Q: A lone tryptophan sits on a strand of the target, within a site made of strands and loops. The protein is a type II toxin-antitoxin system PemK/MazF family toxin from Neglectibacter timonensis, and the binder is a nanobody.

The target sequence: MIDVTIQTGDMYWCDLGAGGDSDKIRKMRPVIVVKCEQNSTLAHVVPLTGNPHKPRNLRHITIMGYGLHKPSTTLIEQVCLVEKASLNGRIGSIRGTEELEQILTCLAQYFSPDAA

The starting nanobody: QVQLVESGGGSVQAGGSLRLSCAASGYTSSIDFMAWFRQAPGKGDERVAVIILSSGITNYADSVKGRFTISQDNAKNTVYLQMNSLKPEDTALYYCASEQLLDDGSYLFNWGQGTQVTVSS

Predicted starting complex, target first:
Amino acid sequence: MIDVTIQTGDMYWCDLGAGGDSDKIRKMRPVIVVKCEQNSTLAHVVPLTGNPHKPRNLRHITIMGYGLHKPSTTLIEQVCLVEKASLNGRIGSIRGTEELEQILTCLAQYFSPDAA
Amino acid sequence: QVQLVESGGGSVQAGGSLRLSCAASGYTSSIDFMAWFRQAPGKGDERVAVIILSSGITNYADSVKGRFTISQDNAKNTVYLQMNSLKPEDTALYYCASEQLLDDGSYLFNWGQGTQVTVSS
């Protein structure tokens, strides 16, 4: 839907492009929107994985439910900008949940200078 | 490469039933989930049912819960959508999708062409 308000905590399938020889085969990844301004064509997202990544010193948060049909783990260190147009299918939302607060806290800590 | 072929669509009166089939071919052993979607005129896509092929666990949209049942036949690489107590608002193009979880944690989606379901009052 073109006229959809995207908010922090909303989850979408993010279209990564062709996954094969046909436009009917798409590479997709679930993402959580962590920052989005209405007057921009871009959104900051944290990708989710169904295959647990083994980060050395990061605390990954796993989300289950909210429209996800598989436990999905946040990849905080892979936060990135995407075109809003690539957000291609709403999954659900964790807006207003403790999971979102934890994700945002971990994201802020990830970018904090190392206090060493 | 996975190919998906839907069948079983048609016209039915309200209160009736239809059974849709989605046959998968190609690298079917790598598919993790299969799902049924529908697109009604003037509306966006709705995922109505999903099945996790390894466990048989299912999930349904609230709009069809209790009326639609997704199931699988592992021997034939086929999933079905049994649609009961059909309503005019169930009129849509129904299509299936395969979802393969890749090693990098993303998914490979493949979509069928769809089969039309028309429910008249």

How do the two meet?

A: Every structure and effect on binding described here is computed, and none is measured. Numbering runs sequentially along each chain, with no antibody scheme.

In the binder's CDR3 loop, Y107 and F109 form backbone hydrogen bonds with target M28 and R26, respectively, and both rest against that tryptophan, W13. Binder D104 makes salt bridges with target K27 and R29. Binder F33, R47, V50 and E99 gather around H69, in a target loop.

Q: The first step is I52D, in CDR2. How does it fare?

A: It is superior by the score and becomes the working design. I52 only grazes target H69, and the aspartate has no lasting contact with the target. Elsewhere, binder W111 settles against target K24, while binder L108 leaves target G19. A polar group may suit a spot where a hydrophobic one does little, but the contacts give no clear reason for the gain.

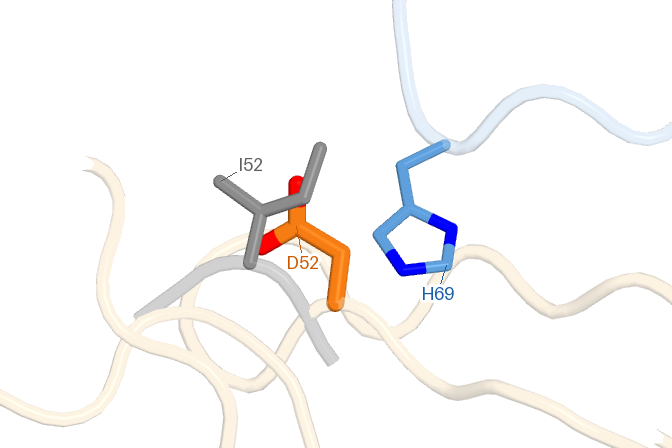
Binder swap I52D near target H69, with the old side chain in gray, the new one in orange and the target in blue. These views use one predicted model apiece and draw its polar contacts as dashes; the text goes by what most predictions agree on, which may be fewer bonds.

Q: What does E99F, in CDR3, do?

A: It is predicted to diminish binding greatly, and it is dropped. E99 hydrogen bonds to target H69, and with phenylalanine there the nanobody cannot be placed reliably. The ring cannot make that bond, so this design may be losing a polar anchor it relies on.

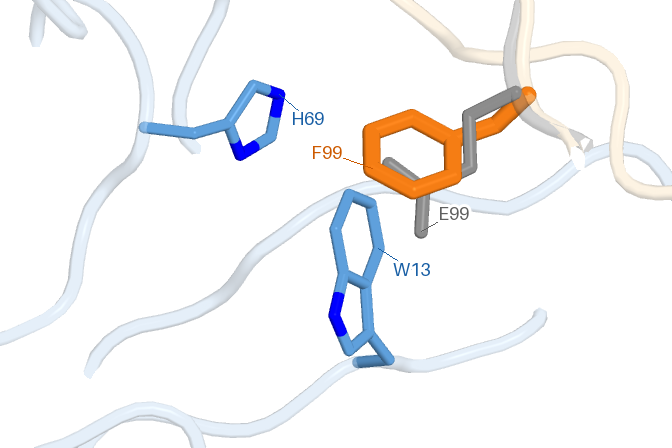
Binder swap E99F with target W13 and H69.

Q: And F33Y, in CDR1?

A: The score is about level, so the working design keeps F33. Both rings lie against target H69, and the added hydroxyl appears to contribute little.

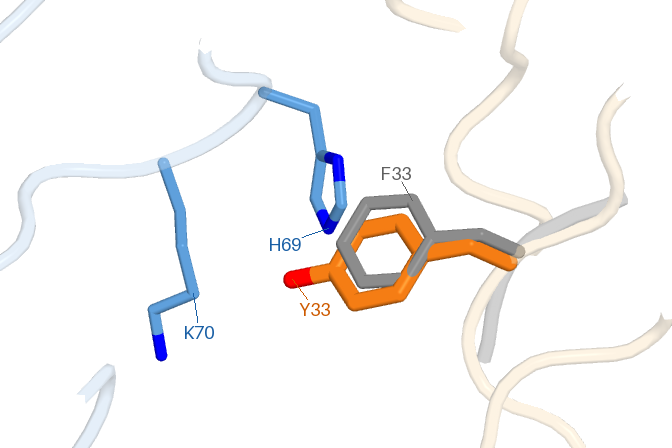
Binder swap F33Y with target H69 and K70.

Q: What comes of F33E+F109I?

A: Predicted binding hardly moves, and neither swap is kept. E33 still touches target H69, adds a hydrogen bond to it and forms a salt bridge with target K70. I109 preserves the phenylalanine's contacts with target W13 and M28, along with the backbone bond to target R26.

Binder N110 also gains contact with target I25. However, binder E99 loses its bond to H69, binder Y107 comes off that histidine, and binder L101 comes off K70. The gains and losses may cancel, though the effect of each swap cannot be separated.

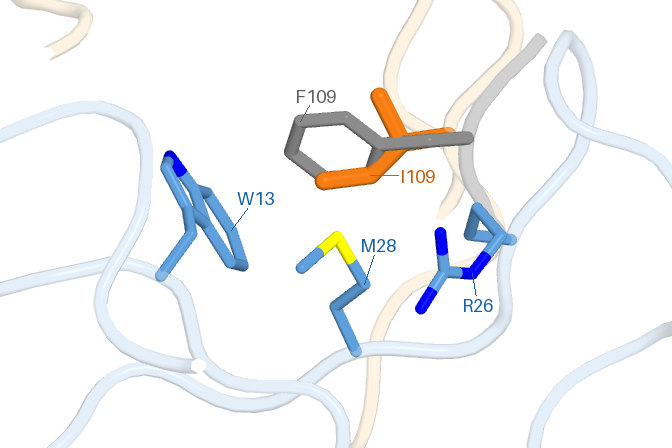
Binder swap F109I with target W13, R26 and M28.

Q: How about D104N, in CDR3?

A: That variant is far inferior by the score, so D104 stays. In the working design, the aspartate has a salt bridge with target K27 and a backbone hydrogen bond to target R29. Asparagine is similar in size but neutral, and it yields no trustworthy model of the complex. The charge may help to seat this particular design, but with no new contacts to inspect, that is tentative.

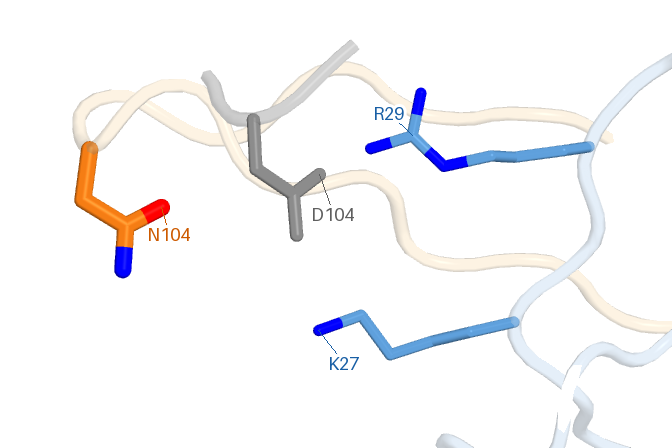
Binder swap D104N, overlaid on the earlier design's pose, with target K27 and R29.

Q: What happens with E99K?

A: It is predicted to diminish binding sharply and is set aside. The glutamate that bonds to target H69 is gone, and the binding arrangement becomes uncertain. Lysine puts a positive charge near a target loop that already carries K70, which is plausibly unfavorable. Since phenylalanine also fails in this background, losing the acid may be enough.

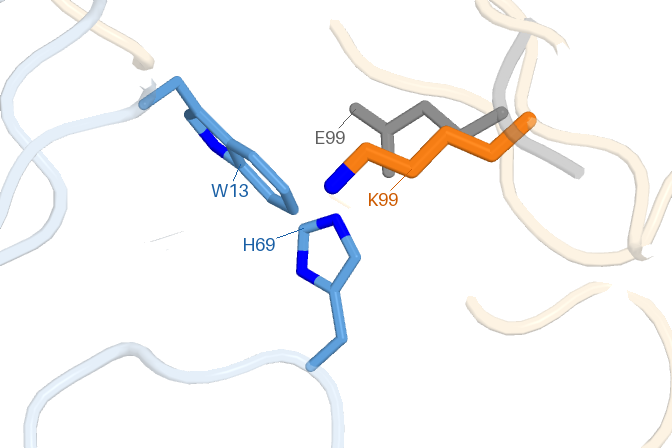
Binder swap E99K, overlaid on the earlier design's pose, with target W13 and H69.

Q: Where does S106G, also in CDR3, come out?

A: It comes out inferior by the score, and serine is retained. S106 rests against target R29, whereas glycine only brushes target M28 and R29. Neighboring binder Y107 also loses contact with target H69. Glycine removes a side chain and frees the backbone, which may loosen this part of the loop.

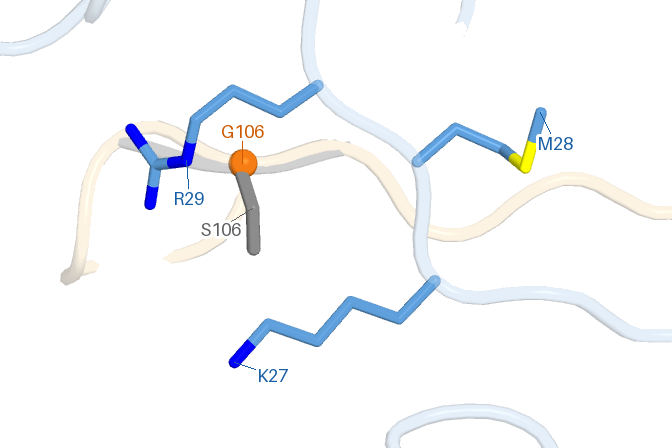
Binder swap S106G with target K27, M28 and R29.

Q: What is the result of F33Y+L101E?

A: The pair is predicted to boost binding, and both swaps join I52D in the working design. Y33 lies against target H69 as F33 does. In CDR3, L101 touches target G50 and K70, while E101 forms a salt bridge with K70. Because F33Y alone changes little, the new charge pair is the likelier cause, although the swaps could cooperate.

The surroundings shift too. Binder R47 meets target W13, and binder L108 meets target G19 and K27. Binder L102 leaves K27, binder G105 loses its backbone bond to target G50, and binder E99 no longer hydrogen bonds to H69.

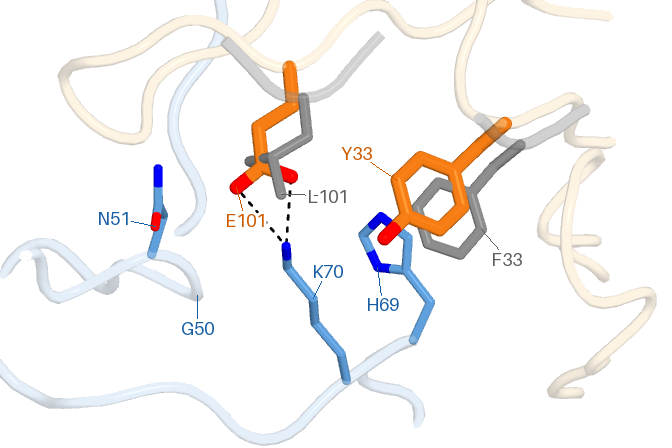
Binder swaps F33Y+L101E with target G50, N51, H69 and K70.

Q: What does E99F do in this working design?

A: Here it is far superior by the score, and it is carried forward. E99 now only skims target W13 and H69, while F99 sits against both, a good setting for an aromatic ring.

The same swap fails badly before F33Y+L101E, so the background matters. A reasonable inference is that the bridge from binder E101 to target K70 now anchors this region, leaving position 99 free to trade an underused acid for a hydrophobic surface.

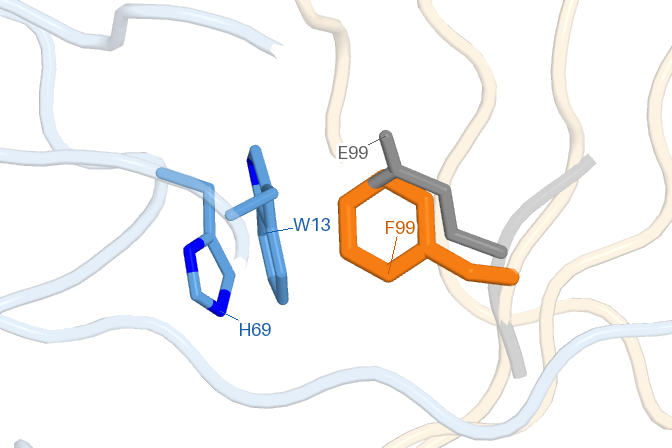
Binder swap E99F with target W13 and H69.

Q: What about D103G, in CDR3?

A: Predicted binding is essentially unchanged, and the swap is left out. Neither aspartate nor glycine holds a contact with the target, so even within CDR3 an acid can be dispensable.

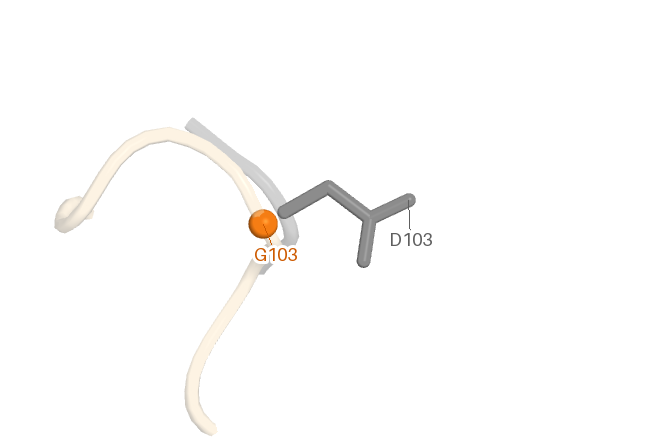
Binder swap D103G, with no target residue close enough to draw.

Q: And T28I, in CDR1?

A: It roughly ties with the working design, which keeps T28. Neither side chain engages the target steadily, so the added hydrophobic surface seems to have nothing to cover.

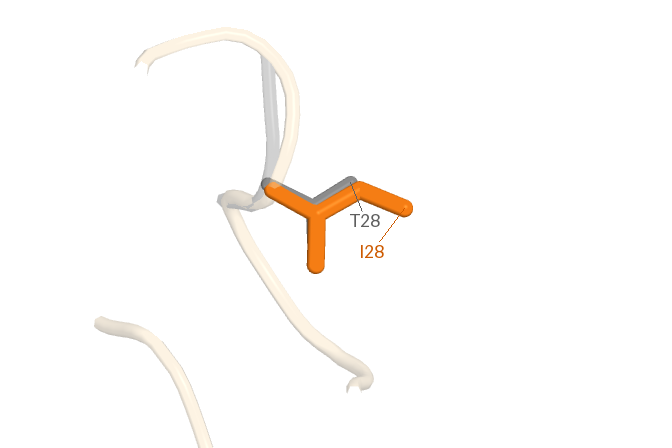
Binder swap T28I, with no target residue within drawing range.

Q: How does D32T, in the same loop, compare?

A: It is neither superior nor inferior by the score, and it is not adopted. The swap removes a negative charge, but this position has no stable partner on the target before or after.

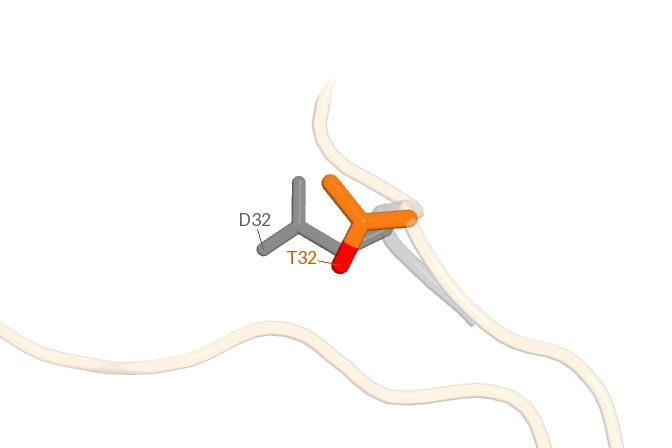
Binder swap D32T, with no target residue near enough to show.

Q: What follows from D104W?

A: Binding is predicted to stay about the same, so D104 remains. The aspartate's salt bridge with target K27 disappears, and binder S106 loses contact with that lysine. W104 instead makes a backbone hydrogen bond to target R29.

This design therefore tolerates losing the charge, despite the earlier result with D104N. The swaps adopted since may make it less dependent on that bridge, or tryptophan may compensate in a way asparagine cannot. Both residue and background differ, so the question stays open.

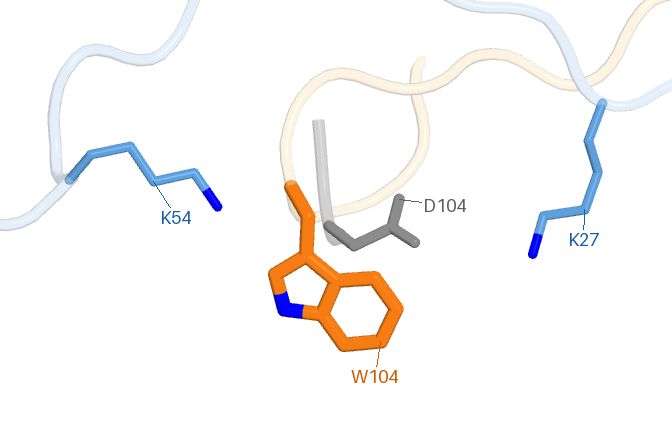
Binder swap D104W with target K27 and K54.

Q: What is the effect of Y107S, in CDR3?

A: It is predicted to diminish binding severely and is rejected. Y107 nestles against target W13, P30 and H69, hydrogen bonds to H69 and pairs its backbone with target M28. With serine, no dependable placement emerges. Serine keeps a hydroxyl but probably lacks the reach and surface to span those residues.

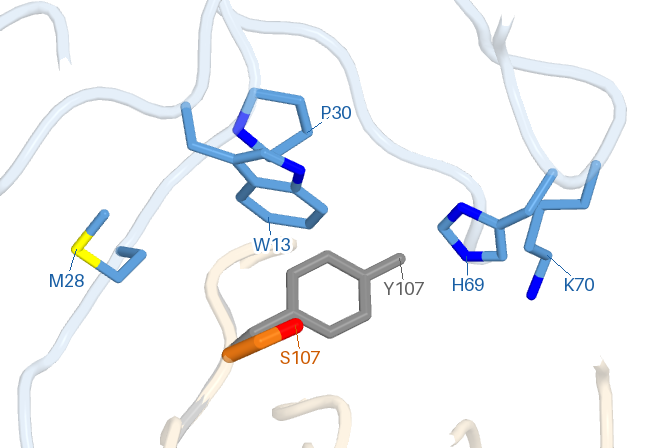
Binder swap Y107S with target W13, M28, P30, H69 and K70.

Q: And Y107H?

A: This too is far inferior by the score, and tyrosine stays. The modelled complex is again too uncertain to give contacts. Histidine is aromatic, but smaller and more polar, so a ring alone seems insufficient. Tyrosine's size and hydroxyl position may both matter for reaching from target W13 and P30 to H69.

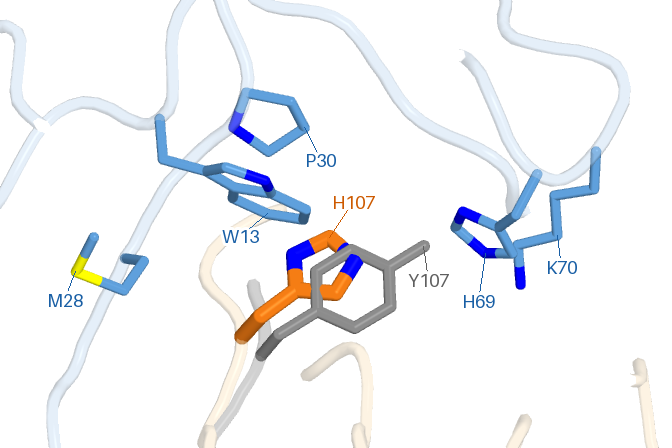
Binder swap Y107H with target W13, M28, P30, H69 and K70.

Q: How does D32T+Q100W do?

A: The score shows no real change, and the pair is not kept. Neither position has a persistent target contact with its old or new residue, even though 100 lies between binder F99 and E101 in CDR3. E101 picks up a contact with target N51, without evident benefit.

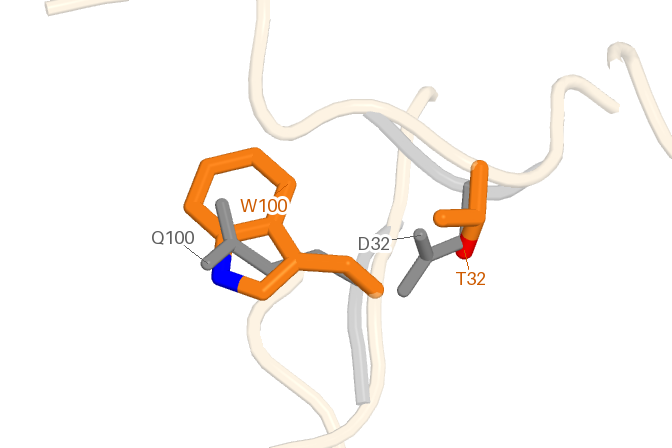
Binder swaps D32T+Q100W, with no target residue close enough to draw.

Q: What about Q100W+D103G?

A: Predicted binding holds about steady, and the working design stands. Both CDR3 positions lack a regular target contact before and after, which fits the earlier steps involving these swaps.

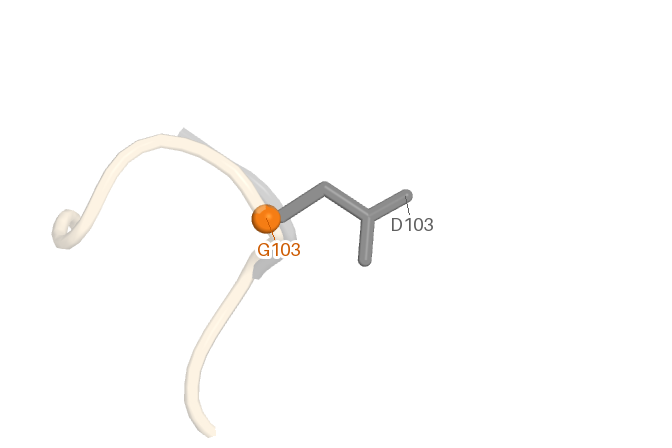
Binder swap D103G, with no target residue near enough to show.

Q: Which design is best overall?

A: The one carrying F33Y+I52D+E99F+L101E. It is far superior to the start by the score, and its interface is predicted with confidence.

Its sequence: QVQLVESGGGSVQAGGSLRLSCAASGYTSSIDYMAWFRQAPGKGDERVAVIDLSSGITNYADSVKGRFTISQDNAKNTVYLQMNSLKPEDTALYYCASFQELDDGSYLFNWGQGTQVTVSS

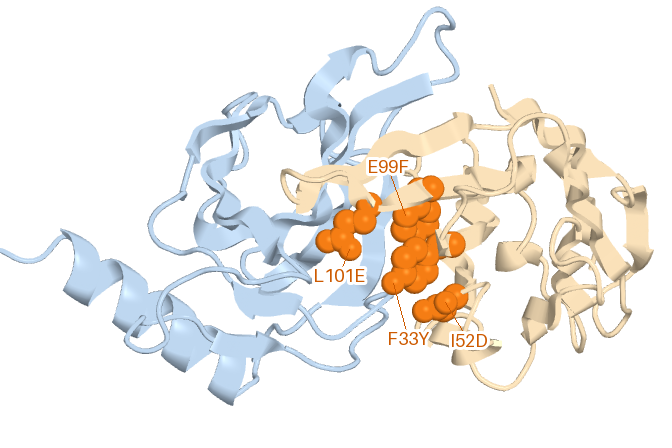
The whole final complex, with the target in pale blue, the binder in pale orange and the side chains that differ from the start as orange spheres.

Q: What does this target want from a binder?

A: The predictions favor a CDR3 that pairs its backbone with the target strand at R26 and M28 and puts large side chains against target W13 and H69. Binder position 107 favors tyrosine over serine or histidine. Position 109 carries a hydrophobic residue, with isoleucine tolerated at least alongside F33E. The binder framework extends the modelled interface, with F37 on target W13, D45 and R47 bonded to the backbone of target R90, and W111 on target K24 and R26.

They also favor an acid facing the target's H69 and K70 loop. The best arrangement has binder E101 paired with K70, F99 against W13 and H69, and a ring at binder 33 against H69. Aspartate is preferred to isoleucine at binder 52, for unclear reasons, and is a sound choice at 104, near target K27, although the best design tolerates tryptophan there.

They disfavor glycine at binder 106, asparagine at 104 in the earlier background, and removing E99 before another acid engages that target loop. The swaps at binder 28, 32, 100 and 103, which lack steady target contacts, offer no predicted gain.